The target is the KH-like domain of the GTPase Der from Thermoanaerobacter pseudethanolicus.

Target sequence: KRITTGLLNNVLNEAMLMFPPPADKGKPLKVYYTSQVGIKPPSFVVFVNEPELMHFSYLRFIENTLRQNFGFEGVPVVISTRKRG

Starting nanobody, numbered sequentially along the chain: QVQLQESGGGLVQPGGSLRLSCAASGFTVSNYIMSWVRQAPGEGREWVSVIGSLVNLTYYVDSVKGRFTIARDNVKNTLYLLMDSLKSDDTAVYYCAKGVNVGGKLEYDYWGQGTQVTVSS

Predicted starting complex, target first:
């Protein structure tokens, strides 16, 4: 199913407020927004300052948040990270 | 006026249970990130648990995982902390706190007065 961009970002922004990304290497990951780019499977792009700052554990946190809040339990979810310039 | 009032503290033996309540007025609890924070004598404040508003997520400090449960009752506009298997190290004043997003960081703009929990044999 397709999620509206507003709802998607409201939920993810709250999740990241509660559990902020780790500040490895002295430069913090900054997440600007997320877009849904596919539905079969549900596919998302997370736009960030530096994709190399996205830890696998934090990406899994984002993935789990999407599953729990939008009903994708047991569904493959594809997430990629992209630099916003 | 925003107000938070904790209750339910008391003296309990190790292994015992308590339910703390935080009655809120002037805002709707379910619209905000809410937290329990405790302060033991002579120590700083220690974050204990947080519950989300939009997301159905809860988090706990490691020392209380499996023993404490944060919950809310939207009809009563009340936040709860259910505490089981209490230990002497849990002795503290427990505060509830209202979360707010300040520049992308979680801050707390209102606090209750606290309720004392004492775990002693």
């Amino acid at each position: 199913k397709r999620i509206t961009t507003g709802l998607l970002n409201n939920v993810l922004n709250e999740a990241m407020l509660m559990f902020p990304p780790p500040a490895d290497k002295g430069k913090p990951l900054k997440v600007y927004y997320t877009s849904q780019v596919g539905i079969k499977p549900p596919s998302f792009v997370v736009f960030v300052n530096e994709p190399e700052l996205m830890h696998f554990s934090y990406l899994r946190f984002i993935e789990n948040t999407l599953r729990q809040n939008f009903g994708f339990e047991g569904v493959p979810v594809v997430i990629s990270t992209r630099k916003r310039g | 006026q925003v107000q938070l009032q904790e209750s339910g503290g008391g003296l309990v033996q190790p292994g015992g249970s308590l339910r703390l309540s935080c009655a809120a007025s002037g805002f709707t609890v379910s619209n905000y990130i809410m937290s329990w924070v405790r302060q033991a004598p002579g120590e700083g404040r220690e974050w204990v648990s947080v519950i989300g508003s939009l997301v159905n997520l809860t988090y706990y400090v490691d020392s209380v995982k499996g023993r404490f449960t944060i919950a809310r009752d939207n009809v009563k506009n009340t936040l709860y902390l259910l505490m089981d298997s209490l230990k002497s190290d849990d002795t503290a004043v427990y505060y509830c706190a209202k979360g707010v997003n300040v520049g992308g960081k979680l801050e707390y703009d209102y606090w209750g007065q606290g309720t004392q929990v004492t775990v002693s044999s």

All structures here are computer models, and all effects on binding are predicted from them rather than measured.

For the variant with S to P at binder position 53, predicted affinity declines against the starting design, which remains the reference. S53, in CDR2, makes both backbone and side-chain hydrogen bonds to target E14. Proline has neither an amide hydrogen nor a hydroxyl to donate, a plausible cause, although the variant cannot be placed reliably on the target.

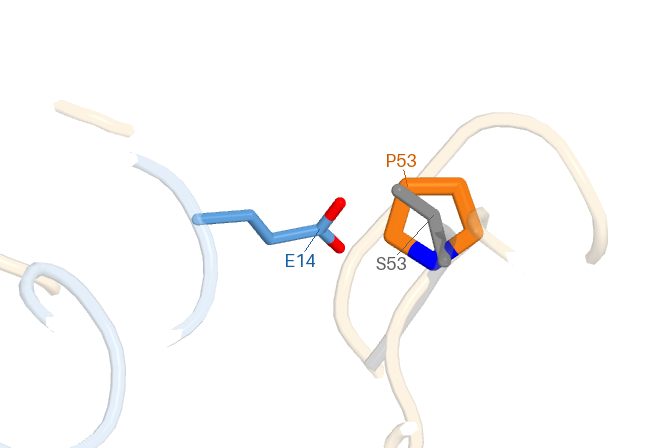
S to P at position 53 beside target E14, with the old side chain in gray, the new one in orange and the target in blue. These views use one predicted model apiece and draw its polar contacts as dashes; a bond that most other predictions lack is treated as absent in the text.

Pairing N to W at position 101 with L to K at position 106 brings a large predicted loss in complex formation. Both original CDR3 residues rest against target L17, and the variant has no dependable pose. Added bulk or a charge beside that leucine could be responsible.

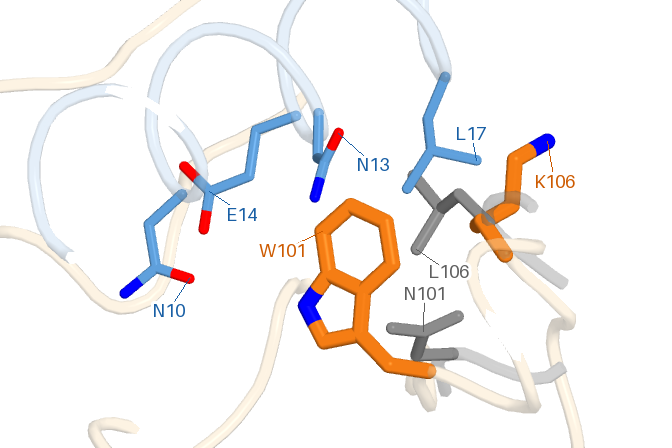
N to W at position 101 and L to K at position 106 near target N10, N13, E14 and L17, with the old binder laid onto the new pose.

On its own, L to I at position 106 is predicted to strengthen binding. Isoleucine keeps the contact with target L17. Elsewhere, binder L57 gains contacts with target M18 and F61, while binder I33 loses M18, so the benefit may come from a shift in how the nanobody sits. This variant becomes the reference.

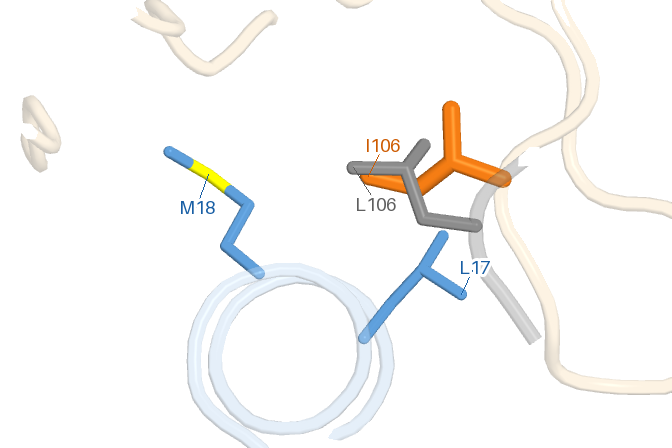
L to I at position 106, with target L17 and M18.

The variant with G to A at position 52 and N to I at position 56 is modelled to bind more tightly than the reference. A52 packs against target E14 and M18, which glycine only grazes. I56 keeps the backbone hydrogen bond to target N69 and adds packing against Q68 and N69. Either mutation could supply the gain, and both are carried forward.

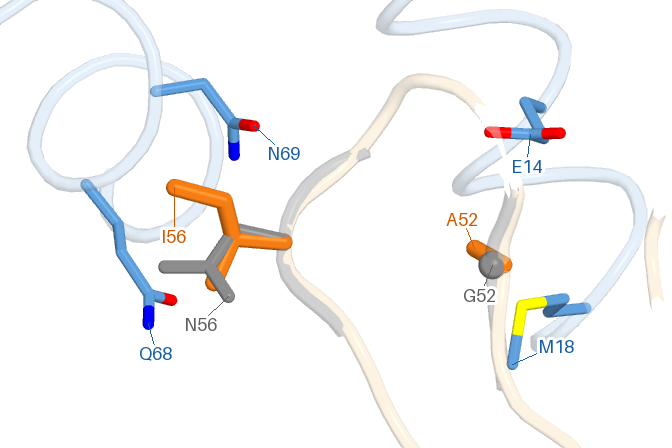
G to A at position 52 and N to I at position 56, with target E14, M18, Q68 and N69.

With V to A at position 55, predicted affinity improves. Alanine gives up valine's contacts with target V11, E14 and A15 but retains the backbone hydrogen bond to E14. More contact is not always better: valine may crowd the loop against this helix. A55 joins the reference.

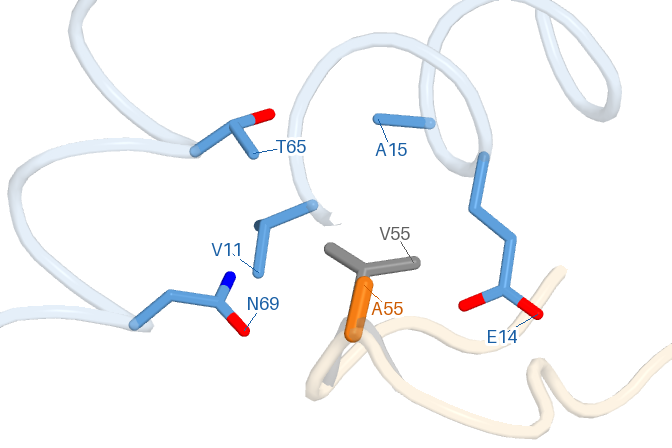
V to A at position 55, with target V11, E14, A15, T65 and N69.

The computed consequence of I to W at position 56 is a large loss of binding. Tryptophan adds a backbone hydrogen bond to target Q68 but no longer packs against it, while binder L54 gains contact with target E14. These additions do not compensate, perhaps because the large ring fits poorly here. I56 stays.

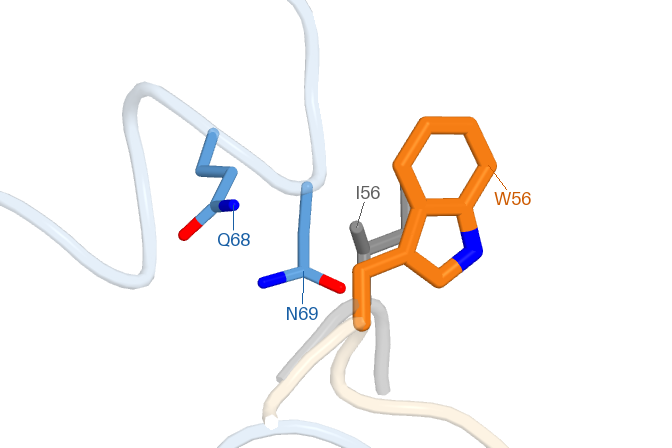
I to W at position 56, with target Q68 and N69.

V to Y at position 50 in the binder is expected to weaken binding. Both residues contact target M18, and binder I33 even regains that methionine. The contacts do not explain the decline, though tyrosine may be too large for the space. The reference keeps V50.

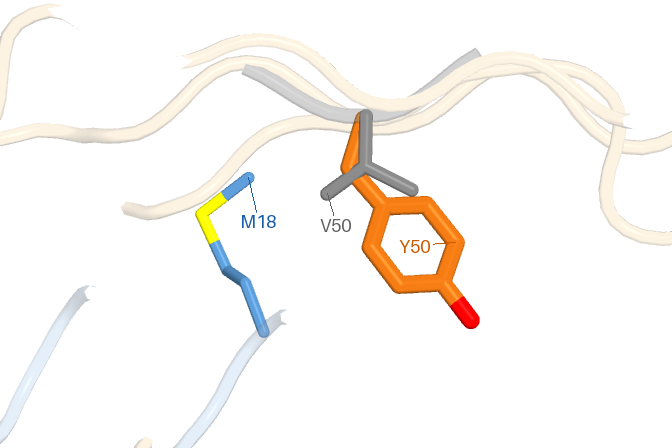
V to Y at position 50, with target M18.

The variant with L to V at position 57 is predicted to bind far less tightly than the reference. L57 meets a hydrophobic patch formed by target A15, M18, F19 and F61. Valine, one carbon shorter, keeps the first three but misses F61. Leucine's reach appears to matter, and it is retained.

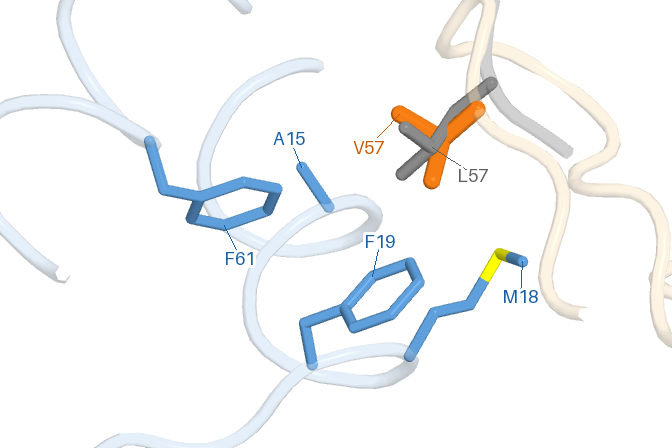
L to V at position 57, with target A15, M18, F19 and F61.

For the variant combining Y to N at position 59 with I to T at position 106, predicted affinity declines sharply. N59 still contacts target F19, but T106 only brushes target L17, where isoleucine lies against both L17 and M18. Losing nonpolar cover is a likely cause, although the two mutations cannot be judged separately. Neither is kept.

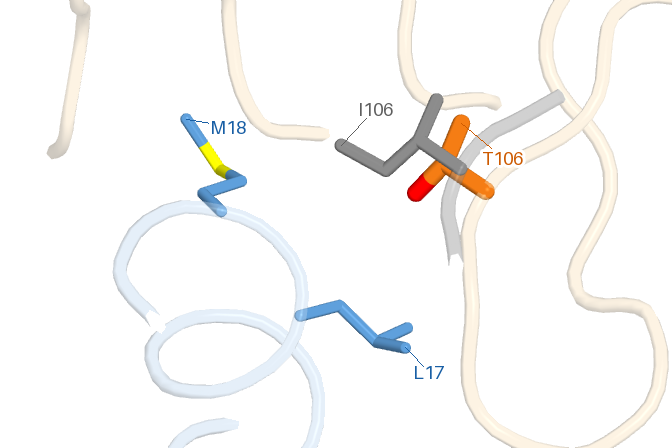
I to T at position 106, with target L17 and M18.

Together, L to H at position 54, G to A at position 104 and I to N at position 106 give a large predicted loss in complex formation. H54 trades packing against target V11 for E14, keeping N10 and the backbone hydrogen bond. A104, like glycine, hardly reaches target L17. N106 loses target M18, and binder N101 slips off L17. Polar replacements beside hydrophobic target residues probably contribute, and the reference stands.

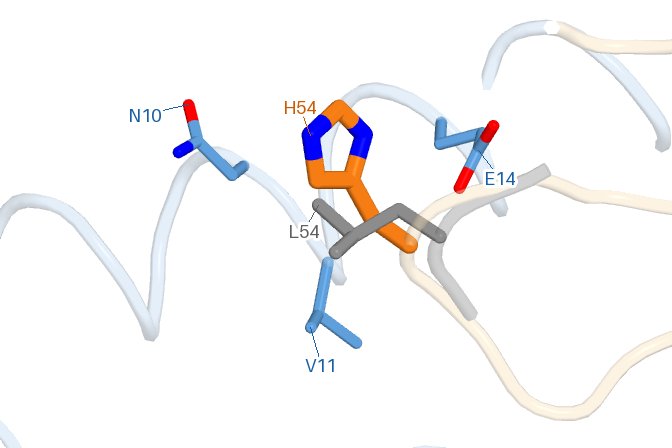
L to H at position 54, with target N10, V11 and E14.

T to S at position 58 leaves predicted binding about as it is. Both residues sit at the fringe of target M18 and F19, so threonine's extra methyl group seems to contribute little. The mutation is not carried forward.

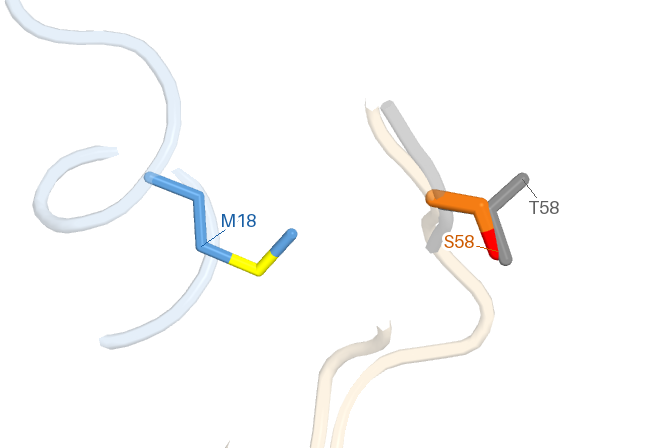
T to S at position 58, with target M18.

The variant with N to S at position 101 is computed to bind about as tightly as the reference. The shorter serine nearly loses contact with target L17, suggesting that this particular contact is worth little. N101 remains in the reference.

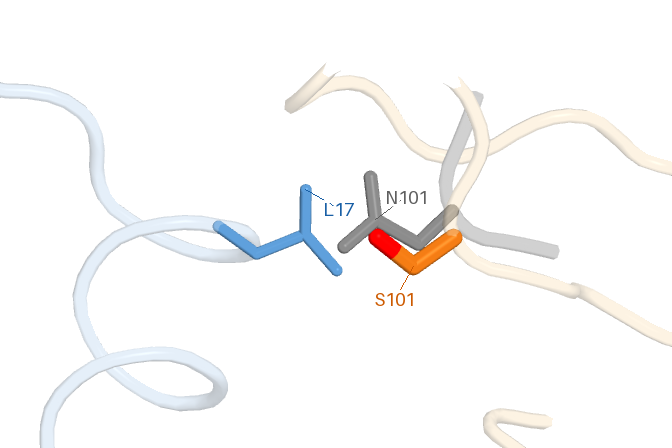
N to S at position 101, with target L17.

With A to Y at position 55, predicted affinity falls steeply. A55 makes a backbone hydrogen bond to target E14, whereas the tyrosine variant has no trustworthy placement. Since alanine also outranks valine, the simplest reading is that this position has little room. A55 stays.

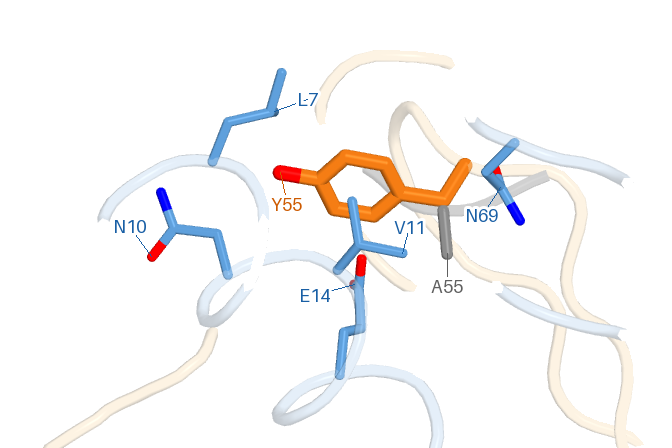
A to Y at position 55, with target L7, N10, V11, E14 and N69.

The modelled consequence of I to T at position 56 with I to V at position 106 is a large loss of binding. T56 keeps the backbone hydrogen bond to target N69 but loses the packing against Q68 and N69. V106 reaches target L17 but no longer M18. Either smaller side chain could be responsible, and neither is adopted.

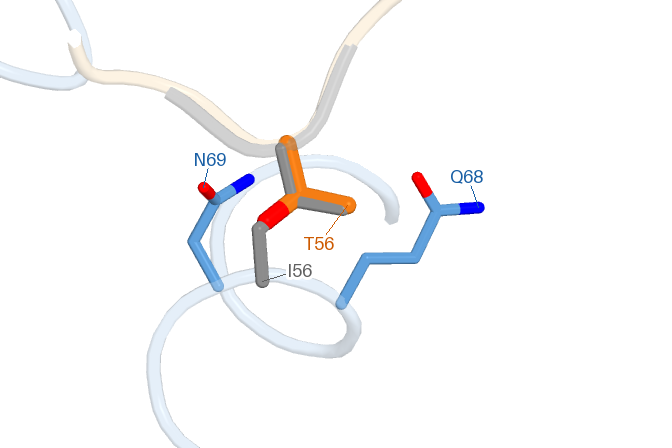
I to T at position 56, with target Q68 and N69.

Combining A to V at position 52, I to L at position 56 and T to I at position 58 is predicted to weaken binding greatly. In the reference, A52 lies against target E14 and M18, I56 against target Q68 and N69, and T58 at the margin. The new pose is too uncertain to interpret, so crowding at position 52 is only a guess. The reference is unchanged.

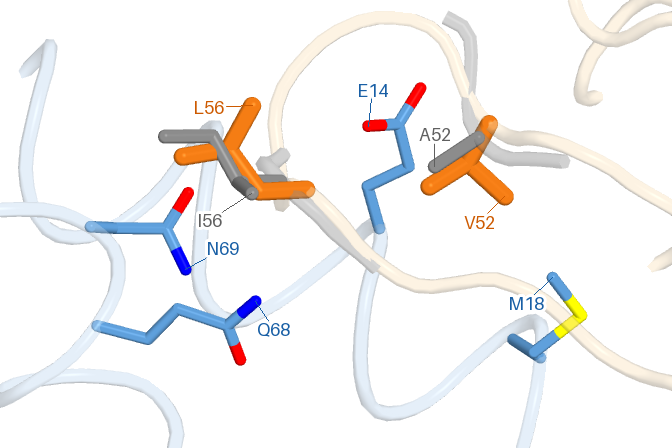
A to V at position 52 and I to L at position 56, with target E14, M18, Q68 and N69.

The variant with L to I at position 54, T to F at position 58 and I to L at position 106 is predicted to bind more tightly than the reference. I54 adds packing against target E14 while keeping N10, V11 and the backbone hydrogen bond. F58 remains peripheral, L106 covers target L17 and M18 as isoleucine does, and binder I33 regains M18. No single mutation can take the credit, and all three enter the reference.

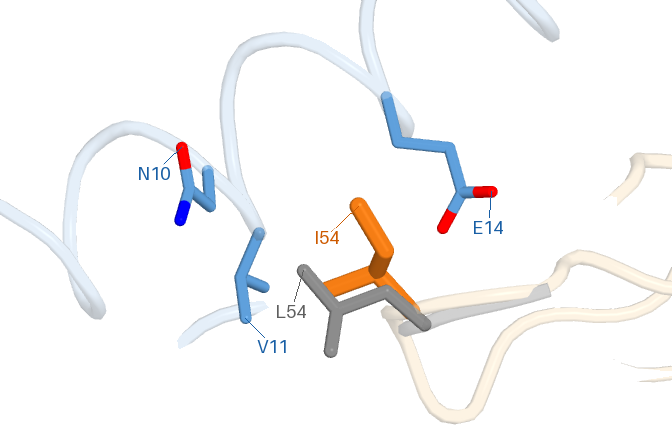
L to I at position 54, with target N10, V11 and E14.

For the variant with S to Y at position 53, L to N at position 57 and F to E at position 58, predicted affinity drops sharply. Y53 keeps only the backbone hydrogen bond to target E14. N57 exchanges the whole hydrophobic patch for a hydrogen bond to target N69, and E58 makes no stable contact. Binder Y59 gains target M18, but the losses at positions 53 and 57 probably outweigh this. None of these mutations is kept.

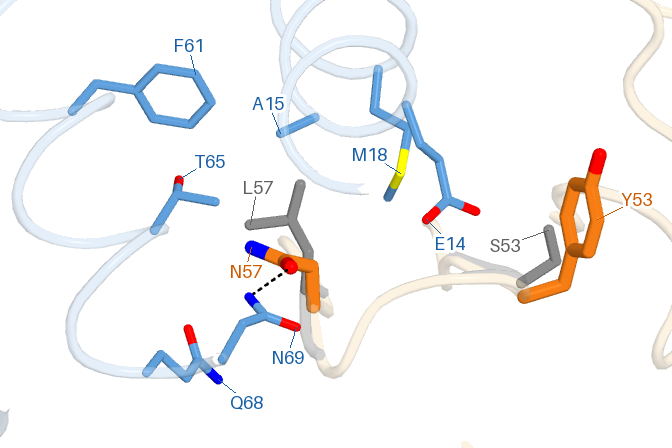
S to Y at position 53 and L to N at position 57, with target E14, A15, M18, F61, T65, Q68 and N69.

The best design overall differs from the start by A52, I54, A55, I56 and F58, with position 106 back at leucine. It is predicted to bind far better than the start, and its interface is modelled with confidence.

Final sequence: QVQLQESGGGLVQPGGSLRLSCAASGFTVSNYIMSWVRQAPGEGREWVSVIASIAILFYYVDSVKGRFTIARDNVKNTLYLLMDSLKSDDTAVYYCAKGVNVGGKLEYDYWGQGTQVTVSS

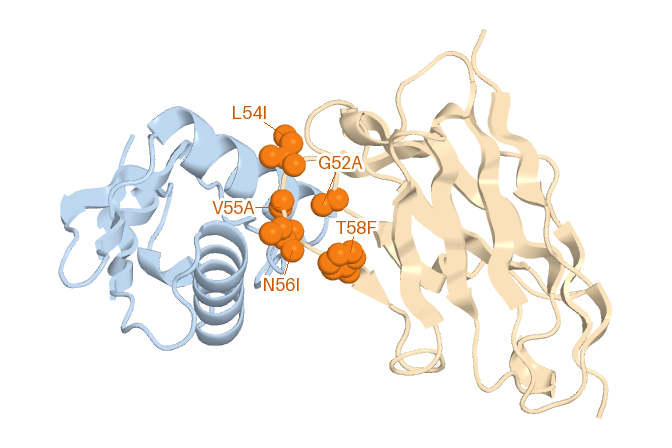
The whole final complex, with the target in pale blue, the binder in pale orange and side chains that differ from the start as orange spheres.

The predictions favor a binder whose CDR2 holds target E14 through backbone hydrogen bonds at positions 53 to 55, with a serine hydroxyl at 53 adding another. Around that anchor, they favor small alanines at 52 and 55 and isoleucines at 54 and 56, the latter lying against target Q68 and N69. Of those four substitutions, only A55 shows its gain in isolation.

The target's hydrophobic surface appears best served by leucine at binder position 57, long enough to reach target F61, and by leucine or isoleucine at 106 over target L17 and M18. Binder I33 and V50 also cover M18, and Y59 meets target F19, while positions 58 and 101 seem more tolerant. The predictions argue against proline at 53, large aromatic rings at 50, 55 and 56, and shorter or polar side chains at 56, 57 and 106.